# Reading mutations at a nanobody interface with succinate dehydrogenase

The target was succinate dehydrogenase from Alphaproteobacteria, possibly a single domain of it.

Target sequence: MLRVPLLLLALMAVSACDPAELVDNALKRTAYSVVFPVVNIDMPADPARKATNCILDTSSEAELRLLARDVGVEAGTATKATIRSIAVRPAAQACFAANGVPPLVGG

Starting nanobody, numbered sequentially along the chain: QLQLVESGGGLVQAGGSLRLSCTASGSVVNMGWFRQGPGKEREFVAYILRDTGSLYYADSVKGRFTISRDNAKNTLYLQMNSLKSEDTAVYYCAADGPEPLNKEVWGKGTRVTVSS

Structure prediction before any mutation:
Amino acid sequence: MLRVPLLLLALMAVSACDPAELVDNALKRTAYSVVFPVVNIDMPADPARKATNCILDTSSEAELRLLARDVGVEAGTATKATIRSIAVRPAAQACFAANGVPPLVGG
Amino acid sequence: QLQLVESGGGLVQAGGSLRLSCTASGSVVNMGWFRQGPGKEREFVAYILRDTGSLYYADSVKGRFTISRDNAKNTLYLQMNSLKSEDTAVYYCAADGPEPLNKEVWGKGTRVTVSS
């Protein structure tokens, strides 16, 4: 009786946040777990974190969904190519430059 | 086919101002400005992200240049104040295409010459 209304109030409290923003943040955290290990192969952890954030911040929602599909597995050739395609774009390279991340080769 | 057309370049005295425009012929996502000075590599100037509105500036232009975007007109602007001779360059507009992983598009550039 009162337990059902309390559960509904808890769900409403969670939904007080923008649902689209919550989904986007979850996608970015999931994509981070895929992208960071790939980036950290060739650079130290601190610049790799900044590069990863730049890649994610300049990714569209559709691109984040593509990256997030590999969560929990070692990134394959297609996922590494996706990361590189995003990383070499002018938007990502602009973010790198603004945050002191070295530019990527061929970018 | 997506095209970017820059305008607003010209000759200006040091300390002067110019406003560059870039109009996209179709839907674009992130947009920004790069420049290439005589004998130099192309370098980042300013960038604006569509979804967050985040702005990025090169250290050399911070406080002097302002990037802005009018989504209704599909137009990107670069207000350049306190111009210096080292700002002399061809200024290029760049944009991300709307489809995932689509290759970026570049304009043909507009020349800015700052006389001392």
């Amino acid at each position: 009786m009162l337990r059902v209304p309390l559960l509904l109030l808890a769900l409403m409290a969670v939904s007080a946040c923008d649902p689209a923003e919550l989904v986007d943040n979850a996608l970015k955290r999931t994509a981070y777990s895929v992208v960071f290990p790939v980036v950290n192969i060739d650079m130290p952890a601190d610049p790799a974190r900044k590069a990863t954030n730049c890649i994610l911040d300049t990714s569209s929602e559709a691109e984040l969904r593509l990256l997030a599909r590999d969560v929990g597995v070692e990134a394959g050739t297609a996922t590494k190519a996706t990361i590189r395609s995003i990383a070499v774009r002018p938007a990502a390279q602009a973010c790198f430059a603004a945050n002191g991340v070295p530019p990527l080769v061929g970018g | 086919q997506l095209q970017l057309v820059e305008s607003g370049g010209g000759l200006v005295q040091a300390g002067g101002s110019l406003r560059l425009s870039c109009t996209a012929s179709g839907s674009v996502v992130n947009m920004g400005w790069f420049r290439q000075g005589p004998g130099k590599e192309r370098e980042f100037v300013a960038y604006i992200l569509r979804d967050t509105g985040s702005l990025y500036y090169a250290d050399s232009v911070k406080g002097r240049f302002t990037i802005s975007r009018d989504n209704a007109k599909n137009t990107l602007y670069l207000q350049m104040n306190s111009l210096k001779s080292e700002d002399t360059a061809v200024y290029y507009c760049a944009a991300d295409g709307p489809e995932p992983l689509n290759k970026e598009v570049w304009g043909k550039g507009t020349r800015v010459t700052v006389s001392s």

However plausible, the structures and binding effects described here were computed, not measured.

## Round 1: D51R

The mutation D51R was predicted to stabilize the complex and became the running best. The binder's Asp51 had no steady partner. Arg51 formed a salt bridge with target Asp24, hydrogen-bonded to the target backbone at Leu56 and Ser59, and lay against target Glu61. A long, positive side chain probably suited this acidic patch, although binder Leu101 lost its backbone hydrogen bond to target Glu63.

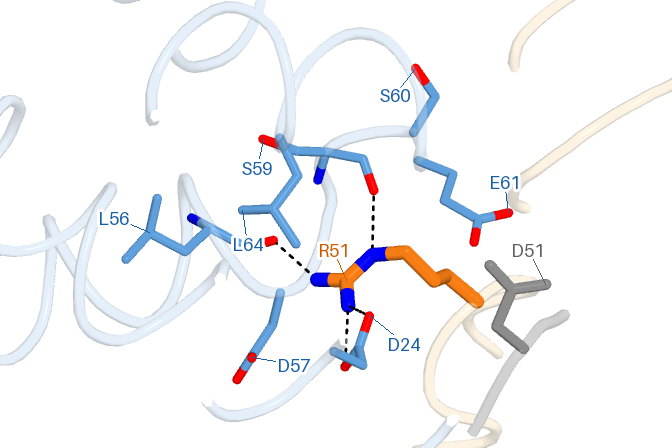
D51R, with the old side chain gray, the new one orange and target residues blue, including Asp24, Leu56, Ser59 and Glu61. Here and below, any dashes link polar atoms that lie close in one sampled model; a bond that most other predictions lack is treated as absent in the text.

## Round 2: L49E/G97P

L49E/G97P ranked far lower and was dropped. Binder Leu49 had rested against target Asp57 and Thr58, while binder Gly97 had no lasting contact. The variant could not be placed reliably on the target. Charge repulsion from target Asp57 or a loop constrained by proline could have been responsible, but the two were not separated.

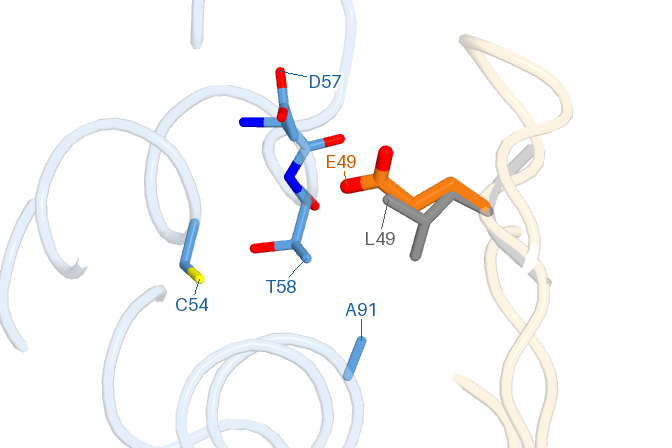
L49E, superimposed on the earlier pose, near target Asp57 and Thr58.

## Round 3: E104T

E104T was predicted to improve binding and was carried forward. Both glutamate and threonine touched target Pro90, but the smaller, uncharged side chain may have been a better neighbor for that nonpolar ring. Elsewhere, binder Leu101 regained its hydrogen bond to target Glu63 and settled against target Thr82 and Ile86, so the effect may have been partly indirect.

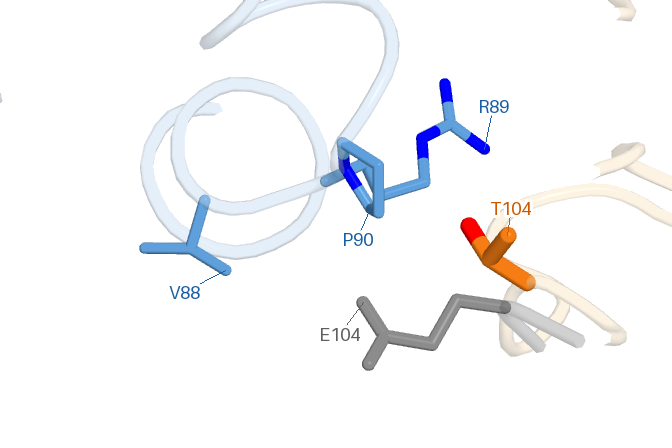
E104T beside target Val88, Arg89 and Pro90.

## Round 4: E99A

Computed to be strongly unfavorable, E99A was not kept. Binder Glu99 had only grazed target Glu63, and alanine made no steady contact. Binder Leu101 also lost its hydrogen bond to target Glu63 and its packing against target Thr82 and Ile86. This suggested a shifted binder loop, though the contacts did not fully explain so large a penalty.

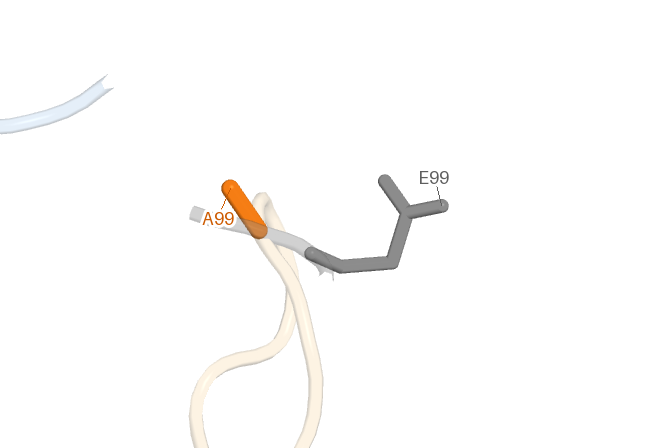
E99A, with no target residue near enough to be drawn.

## Round 5: V29F/T52V

Together, V29F/T52V were predicted to boost binding, and both joined the running best. Where binder Val29 had lacked a steady partner, the larger Phe29 reached Ser59 and Ser60 in a target loop. Binder Val52 touched target Asp57, as threonine had, and binder Arg51 added a contact with target Ser60. This comparison alone could not assign the gain to either mutation.

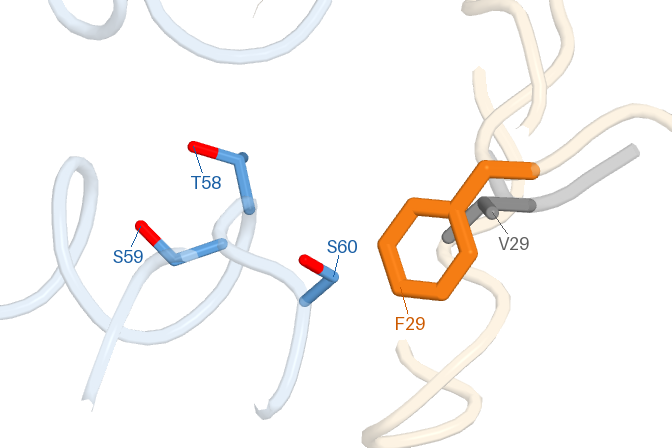
V29F beside target Thr58, Ser59 and Ser60.

## Round 6: Y47A

Y47A was predicted to impair binding, so tyrosine stayed. Binder Tyr47 had covered Pro90, Ala91 and Ala94 on a target helix, whereas alanine scarcely reached the last of these. Binder Phe44 also lost contact with target Ala97. A methyl group was probably too small to cover this nonpolar surface.

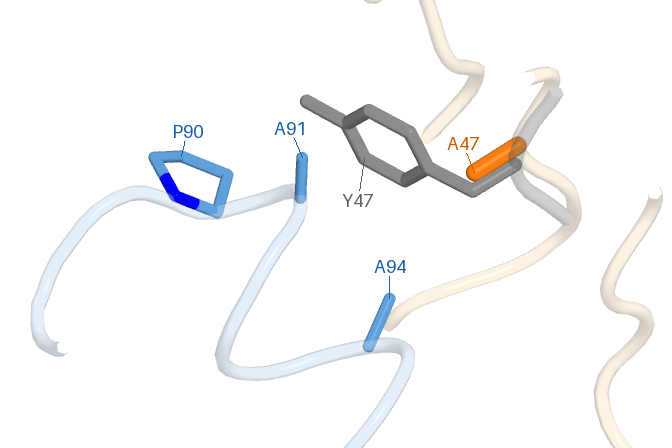
Y47A facing target Pro90, Ala91 and Ala94.

## Round 7: D96E

D96E left the ranking essentially unchanged and was not adopted. Binder Asp96 had brushed target Arg89 and Ala91, and glutamate, one carbon longer with the same charge, added only a faint touch on target Thr58. The backbone hydrogen bond of binder Leu101 switched from target Glu63 to target Arg89, with no evident net benefit.

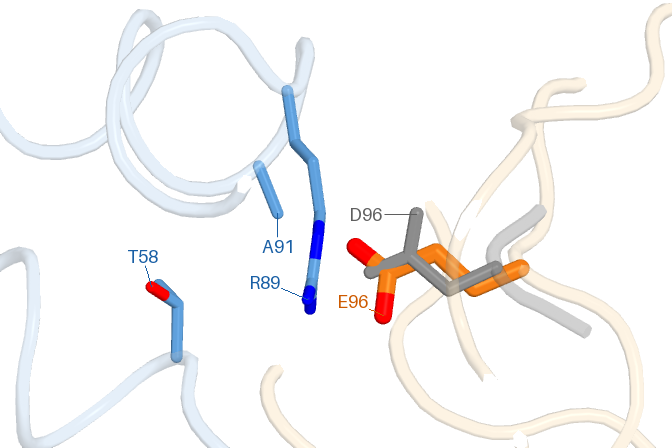
D96E near target Thr58, Arg89 and Ala91.

## Round 8: N102A

N102A was computed to be neutral, and the running best stood. Asparagine and alanine both made only glancing contact with target Arg89, suggesting that the binder's amide group contributed little here.

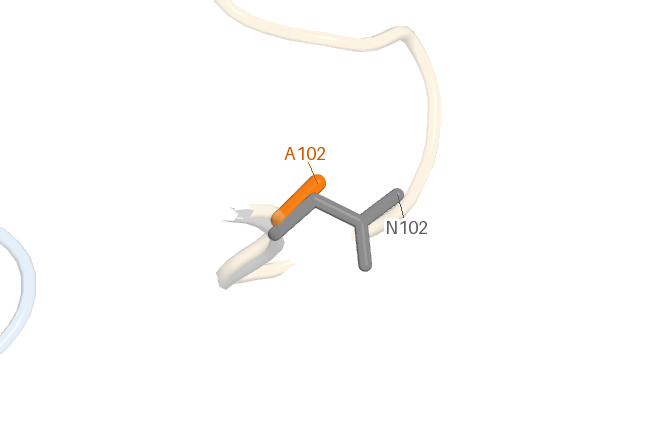
N102A, with no target residue within drawing distance.

## Round 9: R51M

R51M was predicted to destabilize the complex severely and was discarded. Methionine kept the contact with target Ser60 but lost those with other target residues: the salt bridge to Asp24, the backbone hydrogen bonds to Leu56 and Ser59, and the packing against Leu64. Methionine is long but uncharged and aspartate is short and negative, so arginine's advantage probably lay in combining reach, positive charge and hydrogen-bond donors.

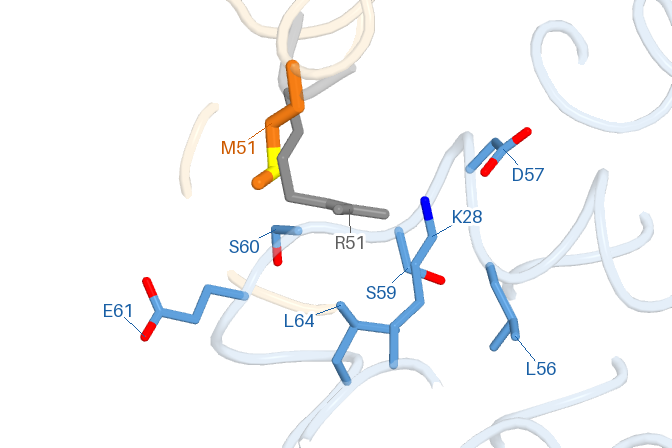
R51M among target residues including Leu56, Ser59, Ser60 and Leu64.

## Round 10: Y47V/L101H

The pair Y47V/L101H ranked about level with the running best and was not retained. Binder Val47 kept target Ala94 but gave up target Pro90 and Ala91. Binder His101 traded leucine's contacts with target Glu63, Thr82 and Ile86 for a hydrogen bond to that threonine, while binder Pro100 came against target Glu63 and Leu66. Gains may have offset losses, so neither mutation was shown to be neutral alone.

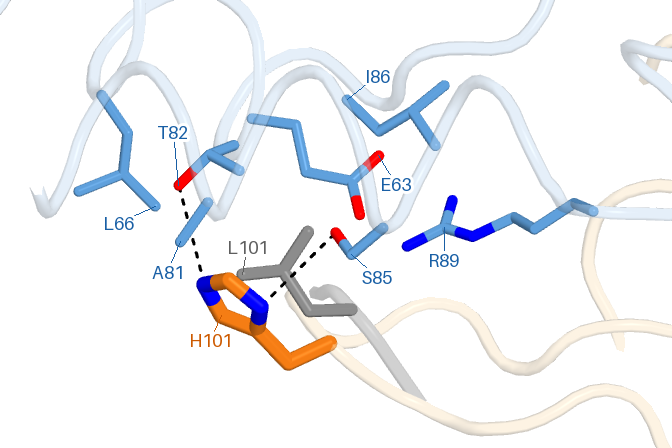
L101H with nearby target residues, including Glu63, Leu66, Thr82 and Ile86.

## Round 11: L49E/T104N

L49E/T104N was predicted to diminish binding sharply and was set aside. Binder Glu49 still lay against target Asp57 and Thr58, and binder Asn104 against target Pro90, though binder Val52 lost touch with target Asp57. Similar contacts can hide different chemistry: a carboxylate now sat beside an aspartate. Repulsion would fit both variants containing L49E, but each carried a second mutation.

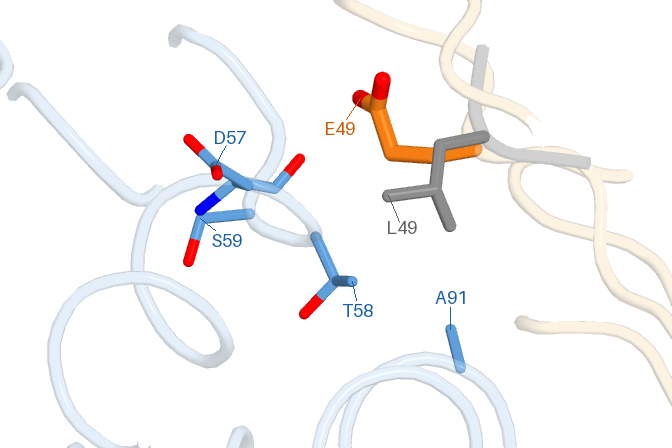
L49E beside target Asp57, Thr58, Ser59 and Ala91.

## Round 12: E99S

With E99S, predicted binding hardly moved, and glutamate stayed. Serine gave up the marginal contact with target Glu63, so the negative charge at binder position 99 appeared dispensable. Polarity or loop shape might explain why alanine had fared so differently, although it was tested in an earlier design.

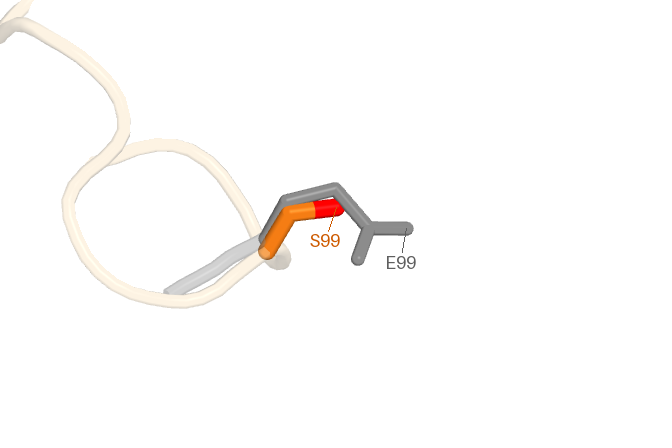
E99S, with no target residue close enough to appear.

## Round 13: F29G/V52T

F29G/V52T ranked about the same and did not replace the running best. Binder Gly29 lost the contacts with target Ser59 and Ser60, and binder Thr52 only skimmed target Asp57. The aromatic ring therefore seemed unnecessary. Since position 52 was back to threonine, the gain in round 5 may have owed more to removing Val29 than to adding phenylalanine.

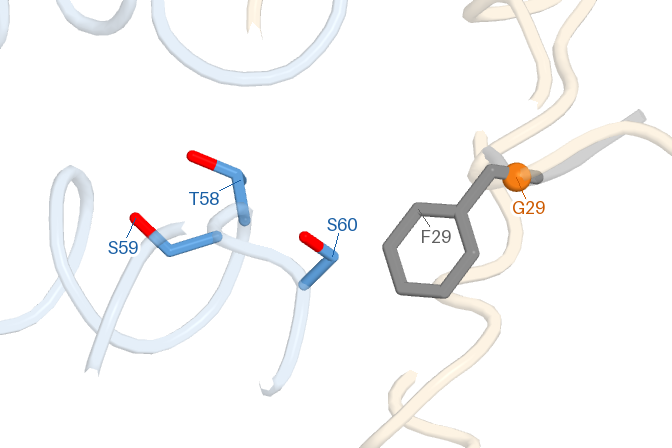
F29G near target Thr58, Ser59 and Ser60.

## Round 14: F29P

F29P was computed to be unfavorable and was rejected. Proline lost the packing against target Ser59 and Ser60, but so had glycine. This time binder Phe44 also parted from target Ala97, and binder Arg51 from target Ser60, while binder Asp96 gained contact with target Arg89. Proline's restricted backbone may have altered how the nanobody sat.

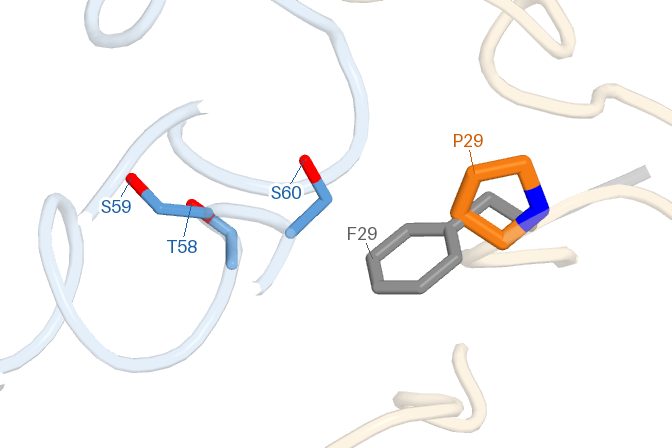
F29P alongside target Thr58, Ser59 and Ser60.

## Round 15: F29Q

No appreciable change was predicted for F29Q, so phenylalanine remained. Binder Gln29 only brushed target Ser60, where the ring had covered target Ser59 as well. This single mutation supported the inference that close packing here added little.

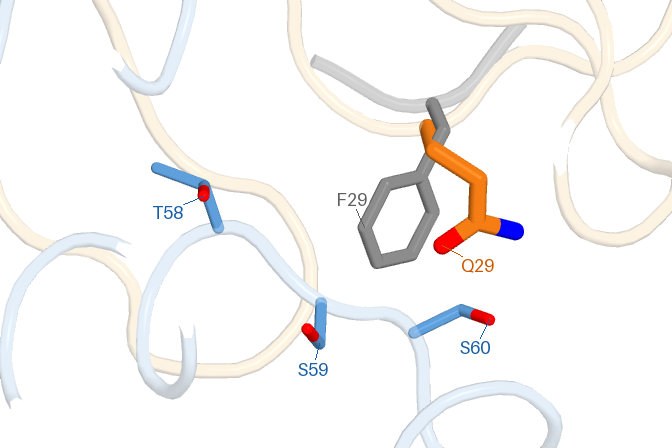
F29Q next to target Thr58, Ser59 and Ser60.

## Round 16: Y47D/Y56L

Y47D/Y56L ranked much lower and was not carried forward. Binder Tyr47 had covered target Pro90, Ala91 and Ala94, and binder Tyr56 had met target Cys95 and Ala98. No dependable pose emerged for the variant. Placing a charge against this nonpolar helix while removing two aromatic rings was plausibly costly, but each mutation's share was unknown.

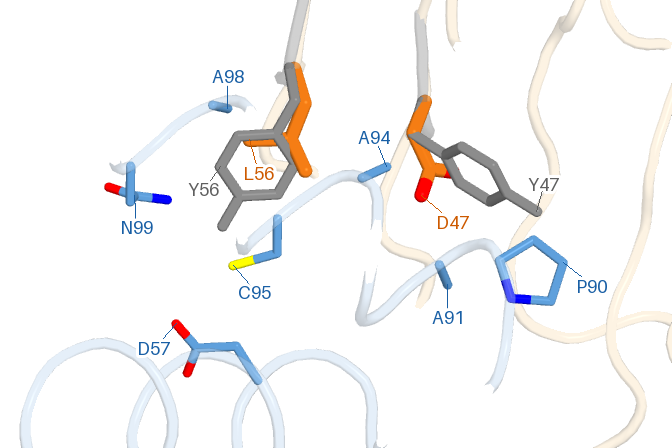
Y47D/Y56L, overlaid on the earlier pose, with target residues including Pro90, Ala91, Ala94, Cys95 and Ala98.

## What the target wants from a binder

The overall best design came from round 5 and carried V29F/D51R/T52V/E104T. It ranked far higher than the start, with a confidently predicted interface.

Final sequence: QLQLVESGGGLVQAGGSLRLSCTASGSVFNMGWFRQGPGKEREFVAYILRRVGSLYYADSVKGRFTISRDNAKNTLYLQMNSLKSEDTAVYYCAADGPEPLNKTVWGKGTRVTVSS

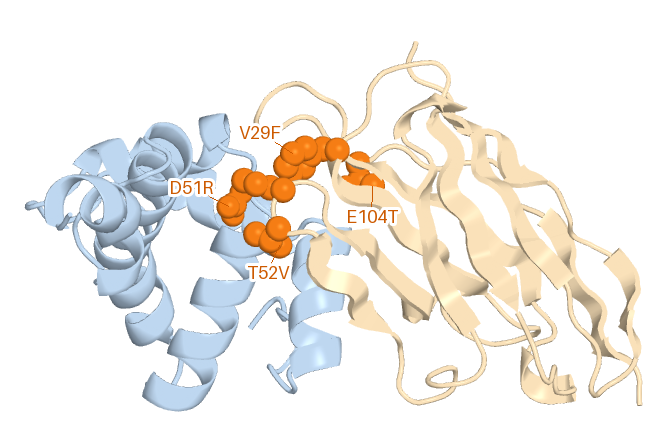
The whole final complex, with the target pale blue, the binder pale orange and the side chains of V29F/D51R/T52V/E104T as orange spheres.

The predictions favored a binder that matched two different surfaces. At the acidic patch, the clearest preference was arginine at binder position 51, reaching target Asp24 and the target backbone at Leu56 and Ser59. Nearby, uncharged binder Leu49 lay against target Asp57 and Thr58.

Along the target's nonpolar helix from Pro90 to Ala98, the favored design used the binder's aromatic Phe34, Phe44, Tyr47, Tyr56 and Trp106, of which only Tyr47 was tested alone. Threonine was preferred to glutamate at binder position 104, and binder Leu101 bridged target Glu63, Thr82 and Ile86.

The binder tolerated glycine or glutamine at 29, glutamate at 96, serine at 99 and alanine at 102. The predictions argued against losing Arg51, against proline at 29 and against alanine at 47 or 99. On the weaker evidence of paired mutations, they also disfavored acidic side chains at binder positions 47 and 49.